The target was ketosteroid isomerase-related protein from Paenibacillus.

Target sequence: MNQNELQERRIETAINYFRYVDNGDPTLVSLFEDDATLYFPKLGLANGKAEIGLIAQGFGSEIIEIIHDIENFNIMPSGDFVIIEGQVKGVTHSGGAFPDNVFSQGRFCNVFEFNGEFIKRLHIYEDPDFNSADIPRVEWAKKVHDSIAQHRAVQKQED

Starting minibinder sequence: SPAAQLAIALLYGFYLDYVRRVRKNVADEGRQRRLVEKITKNFLGFVEIILALDERLQRKRRRRQ

Computed backbone of the complex, before any changes:
Amino acid sequence: MNQNELQERRIETAINYFRYVDNGDPTLVSLFEDDATLYFPKLGLANGKAEIGLIAQGFGSEIIEIIHDIENFNIMPSGDFVIIEGQVKGVTHSGGAFPDNVFSQGRFCNVFEFNGEFIKRLHIYEDPDFNSADIPRVEWAKKVHDSIAQHRAVQKQED
Amino acid sequence: SPAAQLAIALLYGFYLDYVRRVRKNVADEGRQRRLVEKITKNFLGFVEIILALDERLQRKRRRRQ
Repeated sequence: MNQNELQERRIETAINYFRYVDNGDPTLVSLFEDDATLYFPKLGLANGKAEIGLIAQGFGSEIIEIIHDIENFNIMPSGDFVIIEGQVKGVTHSGGAFPDNVFSQGRFCNVFEFNGEFIKRLHIYEDPDFNSADIPRVEWAKKVHDSIAQHRAVQKQED
Repeated sequence: SPAAQLAIALLYGFYLDYVRRVRKNVADEGRQRRLVEKITKNFLGFVEIILALDERLQRKRRRRQ
């Protein structure tokens, strides 16, 4: 298999990961090497398919439904890596629909590292507080957010 | 193996919690039923993966003895 064909297969594998995640499909685990690692914020590093499966099933404790906006992904292949930035929406048990597009934005970055056609390592960079319930604890961020919104409103009237 | 048995028990705990929350929070009975069926099928799939992994690891141990 030449390098371009391998890269195309790796990109397709990375996209299929999201398709399987959206359906809660355990086939997602088959995309990984047996001893692969996965990182998700607050959960840390998962080692091997059993721990990856536990994380995937464990999201059902909070996530009712999840849908990744695959058609609008920013896909950046580089060597043995495929980096994907995008947006996700869904419904949580604790907070309902996300994102609200005011504080919660549903933005993520996944860094896939491959060995051949299989995922060796997946690091997921995403706010684990899907509904941004933490805003009352980060008052500095709310203040800055509100100041930007105020500036935008004034600028919009001048334009 | 004891590790595989624990992983399956933990998966089952997460499965039961997921089903309970869907039944509590999804009002439409048709949609609720379809979600529970899908979640159950997917849970059994995760169990199969854990069992297959455990079998491979046990074969490796026997070869080293």

All structures and binding effects described here were predicted by computation, and none was measured experimentally.

## Step 1: Position 43

The starting design served as the first reference. The first variant carried leucine in place of Phe43, a residue on the binder's second helix that only grazed target Gln57. Relative to the reference, the substitution was predicted to disfavor complex formation, and it was dropped. No reliable bound structure emerged, and so slight an original contact did not explain the loss.

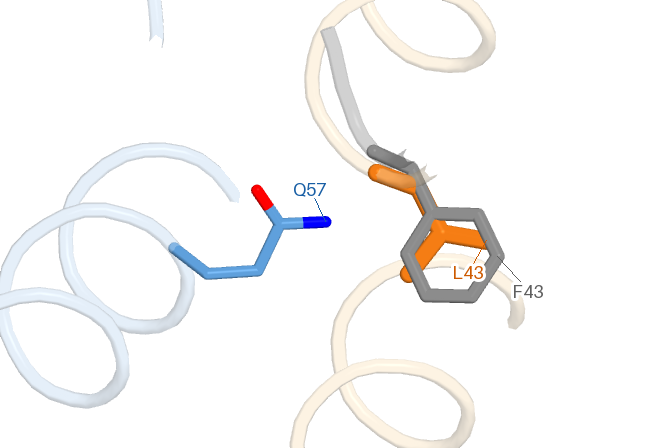
Leucine in place of Phe43 near target Gln57, with the old side chain in gray, the new one in orange and the target in blue. These views use one predicted model apiece and draw its polar contacts as dashes; a bond that most other predictions lack is treated as absent in the text.

## Step 2: Position 22

On the binder's first helix, arginine went in place of Val22, which lay just within reach of target His93. Predicted association was disfavored relative to the reference, so valine stayed. The variant could not be placed with confidence, but a long, charged side chain may have been hard to accommodate there.

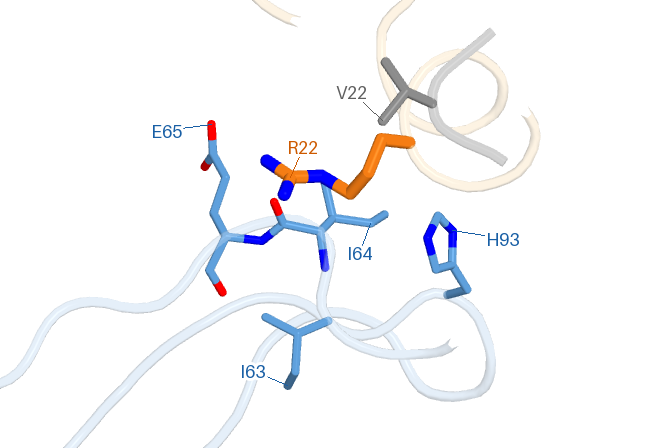
Arginine in place of Val22, overlaid on the reference pose, with target Ile63, Ile64, Glu65 and His93.

## Step 3: Positions 42 and 53

Aspartate went in place of both Asn42 and Leu53. Asn42 had hydrogen-bonded to the target backbone at Asn23 and Gly24 and rested against Gly24 and Pro26, while Leu53 had touched target Asp34. The modelled complex bound less tightly than the reference, and neither substitution was kept. Its geometry was uncertain, though repulsion from target Asp25 and Asp34 was a plausible cause.

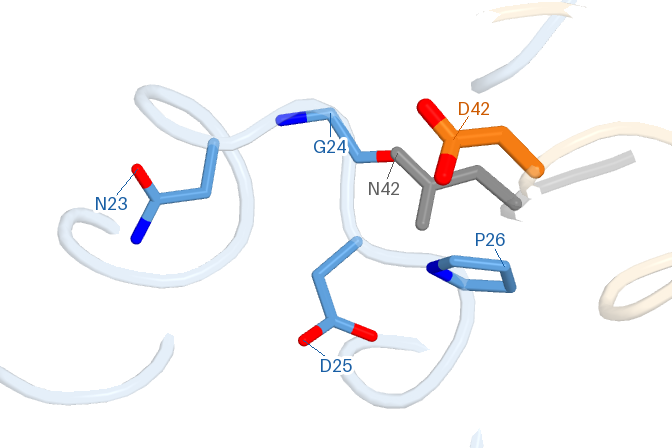
Aspartate in place of Asn42, with target Asn23, Gly24, Asp25 and Pro26.

## Step 4: Position 42

This step put arginine in place of Asn42, removing the amide that bonded to the target backbone at Asn23 and Gly24. Given this substitution, binding was expected to be about the same, and the reference stood. The new contacts could not be established. Asparagine was apparently not essential, perhaps because arginine can also donate hydrogen bonds.

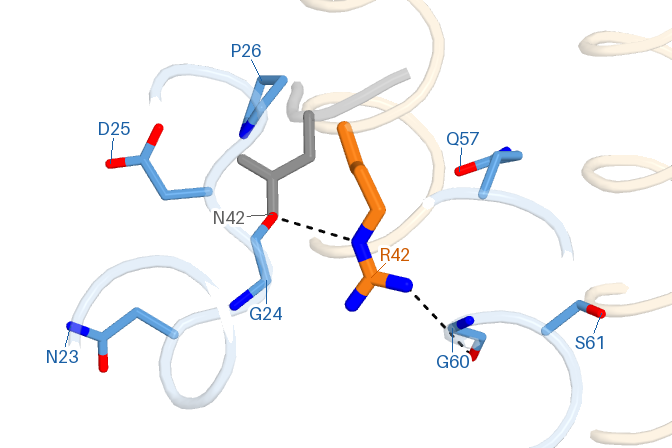
Arginine in place of Asn42, with target residues including Asn23, Gly24, Asp25 and Gln57.

## Step 5: Positions 11 and 14

The binder received phenylalanine in place of Leu11 and leucine in place of Phe14. Both original residues had lain against Leu54 and Gln57 on a target helix, with Phe14 also covering target Gly58. In the prediction, the exchange disfavored complex formation, and it was discarded. No dependable pose was available. Since overall composition was unchanged, the placement of the hydrophobic shapes probably mattered.

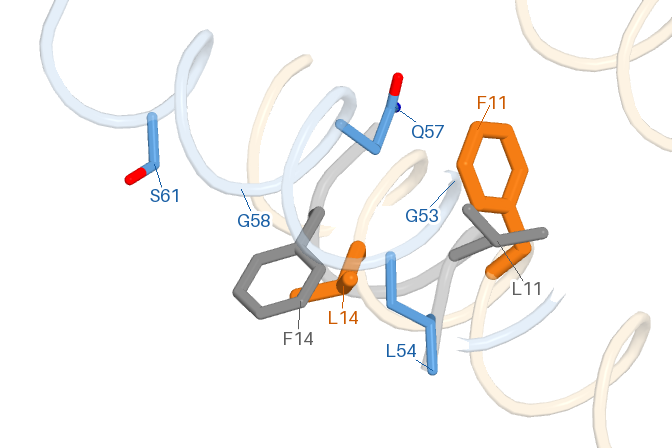
Phenylalanine in place of Leu11 and leucine in place of Phe14, near target Leu54, Gln57 and Gly58.

## Step 6: Positions 18 and 50

Next came glutamine in place of Tyr18 and tryptophan in place of Ile50. Tyr18 had covered target Gly60 and hydrogen-bonded to the backbone of target Ile64, while Ile50 had met target Ala50. Computed association was roughly on par with the reference, which was retained.

Gln18 kept the contact with target Gly60 but lacked the backbone bond, and Trp50 still met target Ala50. Elsewhere, binder Arg21 gained a salt bridge to target Glu62, and binder Lys38 lost its hydrogen bond to target Asn23. Gains and losses may have cancelled.

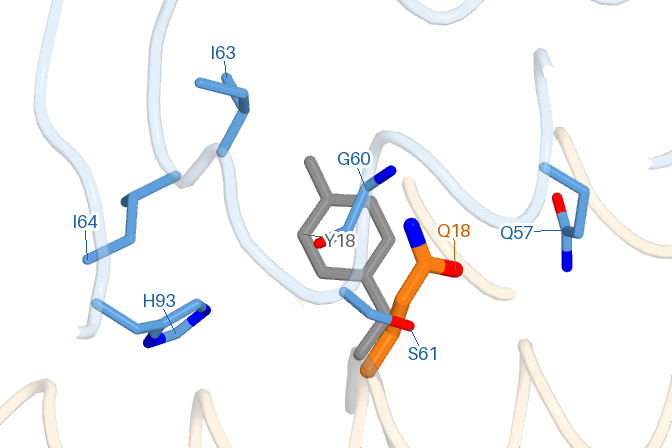
Glutamine in place of Tyr18, with target residues including Gly60, Ser61 and Ile64.

## Step 7: Position 21

Lysine went in place of Arg21, a first-helix residue that had hydrogen-bonded to the backbone of target Ser61 and leaned against target Ser61 and His93. The complex was predicted to bind far more tightly, and this variant became the reference.

Lys21 made the same contacts as arginine, so these did not explain the gain. One possibility is that lysine's compact amino group suited the site better than arginine's broad, flat guanidinium group, although both carry a positive charge.

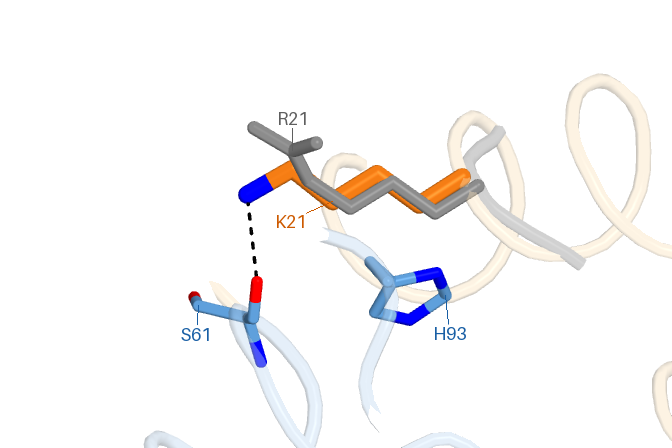
Lysine in place of Arg21, with target Ser61 and His93.

## Step 8: Positions 7 and 42

This variant had valine in place of Ala7, which had brushed target Leu54, and aspartate in place of Asn42, the partner of the target backbone at Asn23 and Gly24. Expected binding was greatly diminished, and both were dropped. The pose was unreliable. Aspartate resembles asparagine in shape but is charged and lacks its hydrogen-bond donor, a possible cause that could not be separated from valine's added bulk.

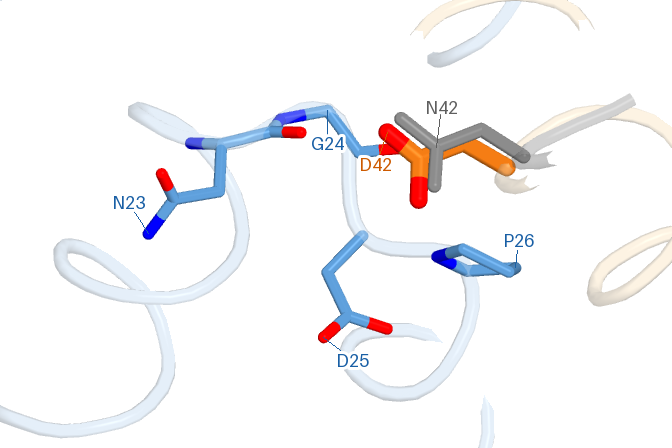
Aspartate in place of Asn42, overlaid on the reference pose, with target Asn23 through Pro26.

## Step 9: Positions 15 and 21

Phenylalanine went in place of Tyr15, which had scarcely reached target Gln57, and arginine in place of Lys21, which had engaged target Ser61 and His93. Relative to the reference, the pair was predicted to strongly disfavor complex formation and was not kept. Although no trustworthy structure resulted, undoing the substitution of step 7 could have been enough to cause the loss. The effect of removing the tyrosine hydroxyl remained unknown.

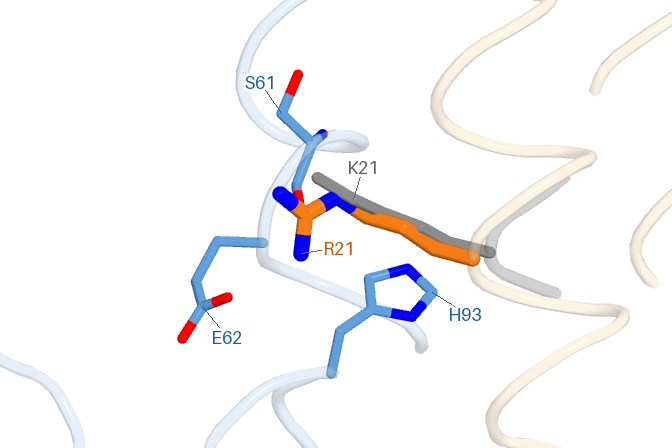
Arginine in place of Lys21, with target Ser61, Glu62 and His93.

## Step 10: Positions 21 and 42

Leucine in place of Lys21 was combined with glutamate in place of Asn42. Both old side chains had hydrogen-bonded to the target backbone, lysine at Ser61 and asparagine at Asn23 and Gly24. Modelled association was heavily disfavored, leaving the reference unchanged. The bound arrangement was unclear, but neither replacement normally donates a side-chain hydrogen bond, so each binder helix may have lost a polar attachment.

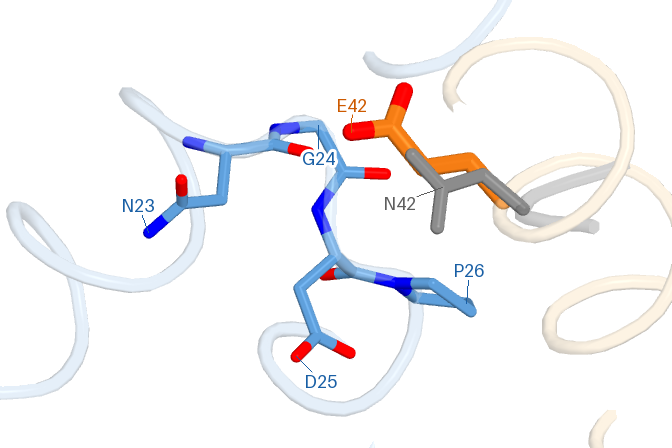
Glutamate in place of Asn42, superimposed on the reference pose, with target Asn23 through Pro26.

## Step 11: Positions 7 and 15

The binder took aspartate in place of Ala7 and arginine in place of Tyr15, residues with only glancing contacts to target Leu54 and Gln57, respectively. The computed complex bound far less tightly than the reference, and the pair was set aside. With no credible pose, the cause stayed open. A charge beside the hydrophobic target Leu54 may have been costly, or the substitutions may have unsettled the binder itself.

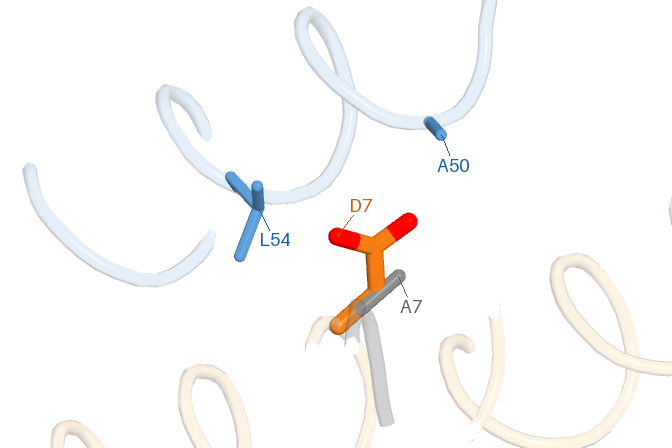
Aspartate in place of Ala7, with target Ala50 and Leu54.

## Step 12: Positions 18 and 42

Arginine went in place of both Tyr18, which had contacted target Gly60 and Ile64, and Asn42, which had contacted target Asn23, Gly24 and Pro26. Given both substitutions, binding was expected to be much weaker, and the reference held. The new contacts were undetermined. Because Arg42 alone had been about neutral in step 4, suspicion fell on Arg18 or the combination, although the reference had since changed.

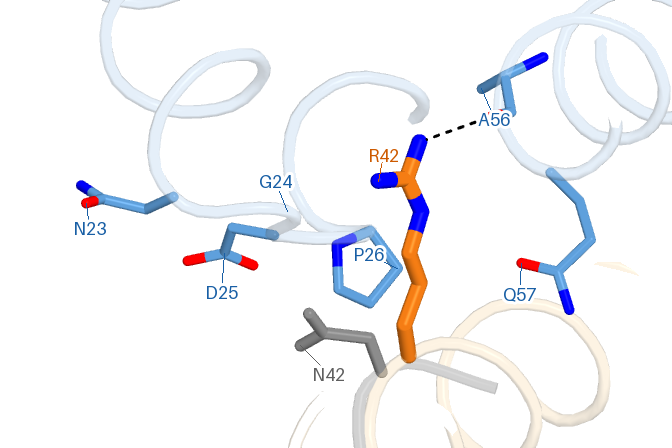
Arginine in place of Asn42, with target Asn23 through Pro26, Ala56 and Gln57.

## Step 13: Positions 11 and 18

This step put glycine in place of Leu11 and asparagine in place of Tyr18. Leucine had rested on target Leu54 and Gln57, while tyrosine had covered target Gly60 and bonded to the backbone of target Ile64. The pair was predicted to favor complex formation, and both entered the reference.

Gly11 retained only faint contact. Asn18 stayed against target Gly60 and hydrogen-bonded to the target's Gln57 backbone and Ser61 backbone and side chain. Binder Asn42 traded its bond to target Asn23 for one to target Gln57, and binder Phe46 left target Pro26 and took over target Leu54 from binder Phe14. The smaller side chains may have let the helices settle differently, but neither substitution could be credited alone.

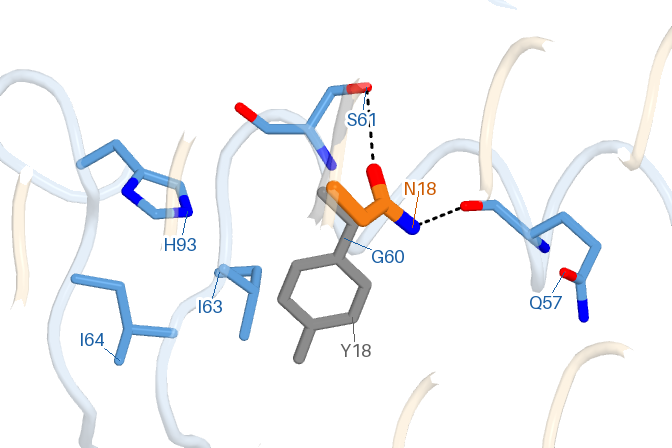
Asparagine in place of Tyr18, with target residues including Gln57, Gly60 and Ser61.

## Step 14: Positions 25 and 56

Glutamine went in place of Asn25, which had hydrogen-bonded to target His93, and glutamate in place of Arg56, which had formed a salt bridge with target Asp34 while lying near the like-charged target Lys49. Predicted association was disfavored relative to the reference, and neither was retained.

Gln25 engaged target His93 more extensively, including its backbone, but Glu56 set a negative charge beside target Asp34. Among other shifts, binder Asp17 lost its bond to target Ser61, and binder Asn18 lost its bonds to the target backbone. These losses and the charge reversal probably outweighed the added contacts.

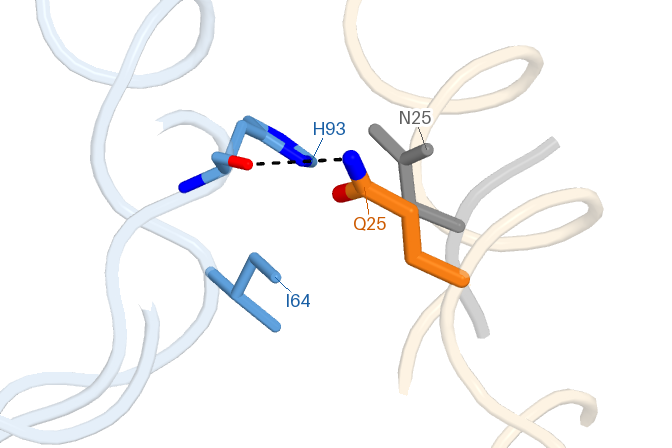
Glutamine in place of Asn25, with target Ile64 and His93.

## Step 15: Positions 42 and 53

Aspartate in place of Asn42 was paired with tryptophan in place of Leu53. Asn42 had hydrogen-bonded to target Gly24 and Gln57 and touched target Pro26, while Leu53 had adjoined target Asp34. The modelled complex bound much less tightly than the reference, which stayed.

Asp42 still touched target Pro26 but lost the hydrogen bonds, and Trp53 lay against target Ala50. This fitted the idea that an acidic residue suited position 42 poorly, though the bulky tryptophan could have contributed.

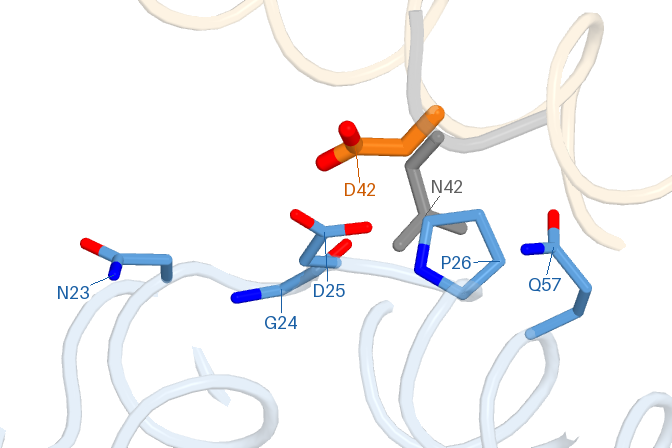
Aspartate in place of Asn42, with target Asn23 through Pro26 and Gln57.

## Step 16: Positions 22 and 45

The binder received threonine in place of Val22 and lysine in place of Gly45, which had only skimmed target His93 and Pro26, respectively. Given the pair, expected binding improved, and the variant became the reference.

Thr22 remained marginal, whereas Lys45 lay along target Asp25 and Pro26 and formed a salt bridge with that aspartate. Binder Asn42 and Phe46 regained their contacts with target Asn23 and Pro26, respectively, although binder Asn18 gave up its bonds to the target backbone. The new charge pair was a likely contributor, but it was not tested apart from Thr22.

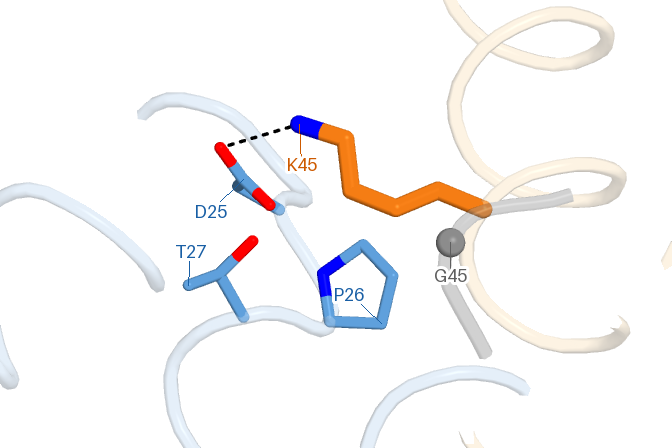
Lysine in place of Gly45, with target Asp25, Pro26 and Thr27.

## Step 17: Position 21

Glutamate went in place of Lys21, which had bonded to the backbone of target Ser61 and rested on target His93. Relative to the reference, the substitution was computed to disfavor complex formation, so lysine stayed.

Glu21 touched target His93 and hydrogen-bonded to it through its own backbone, but both this position and binder Asp17 lost their bonds to target Ser61. Losing lysine's donor group probably mattered, although arginine's earlier results suggested that a donor alone was not enough.

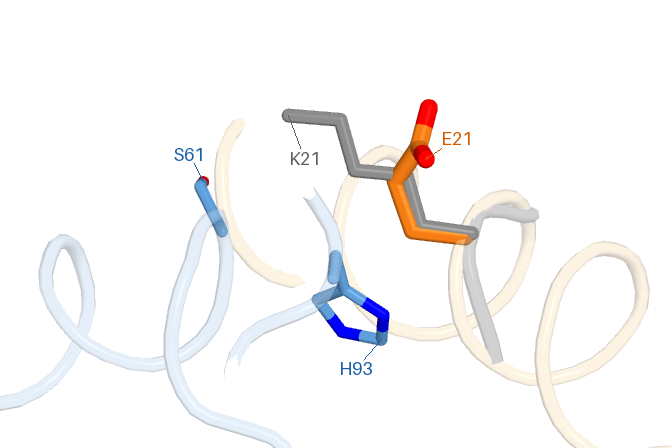
Glutamate in place of Lys21, with target Ser61 and His93.

## Step 18: Positions 31 and 57

Lysine went in place of Arg31, the salt-bridge partner of target Glu65, and methionine in place of Leu57, which had hardly reached target Asp34. Predicted association was about on par with the reference, and neither was adopted. Lys31 preserved the salt bridge, suggesting that either positive residue could serve. Met57 made fuller contact with target Asp34 without evident benefit.

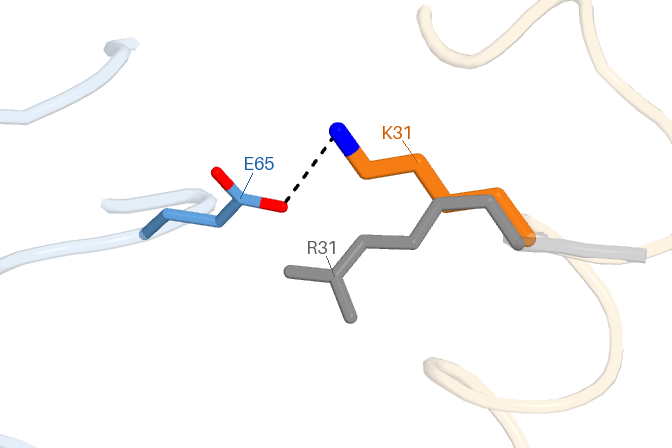
Lysine in place of Arg31, with target Glu65.

## The resulting design

The variant from step 16 ranked best overall, with a confidently modelled interface and predicted binding far better than that of the start. It carried glycine in place of Leu11, asparagine in place of Tyr18, lysine in place of Arg21, threonine in place of Val22 and lysine in place of Gly45.

Final sequence: SPAAQLAIALGYGFYLDNVRKTRKNVADEGRQRRLVEKITKNFLKFVEIILALDERLQRKRRRRQ

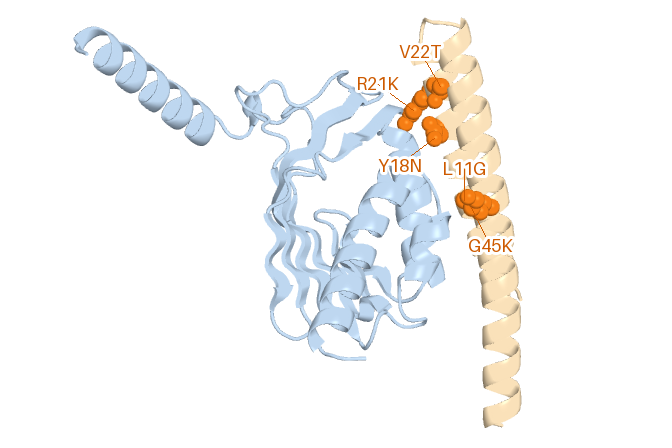
The whole final complex, with the target in pale blue, the binder in pale orange and side chains that differ from the start as orange spheres.

## What the predictions favored

The favored binder covered the target helix around Leu54 and Gln57 with its hydrophobic Leu10, Phe14 and Phe46. Its Ile49, Ile50 and Leu53 extended that surface over target Pro26, Val29 and Ala50. Most of these roles rested on modelled contacts rather than individual substitutions.

Near target Gly60, Ser61 and His93, the predictions favored polar side chains, above all lysine at binder position 21, the only gain traced to a single substitution. Binder Asp17 and Asn25 supplied hydrogen bonds nearby. Asn18, favored together with Gly11, bonded to target His93 in the final model.

Along the second helix, the favored pattern was a hydrogen-bond donor at position 42 and positive residues opposite the target's acids: position 31 facing Glu65, position 45 facing Asp25, and positions 56 and 60 facing Asp34.

The predictions argued against arginine or glutamate at binder position 21, arginine at 22 and leucine at 43. Paired substitutions also cautioned against acidic residues at 42 or 56, exchanging Leu11 and Phe14, and adding charges at 7 and 15, even though those last two positions made little contact with the target.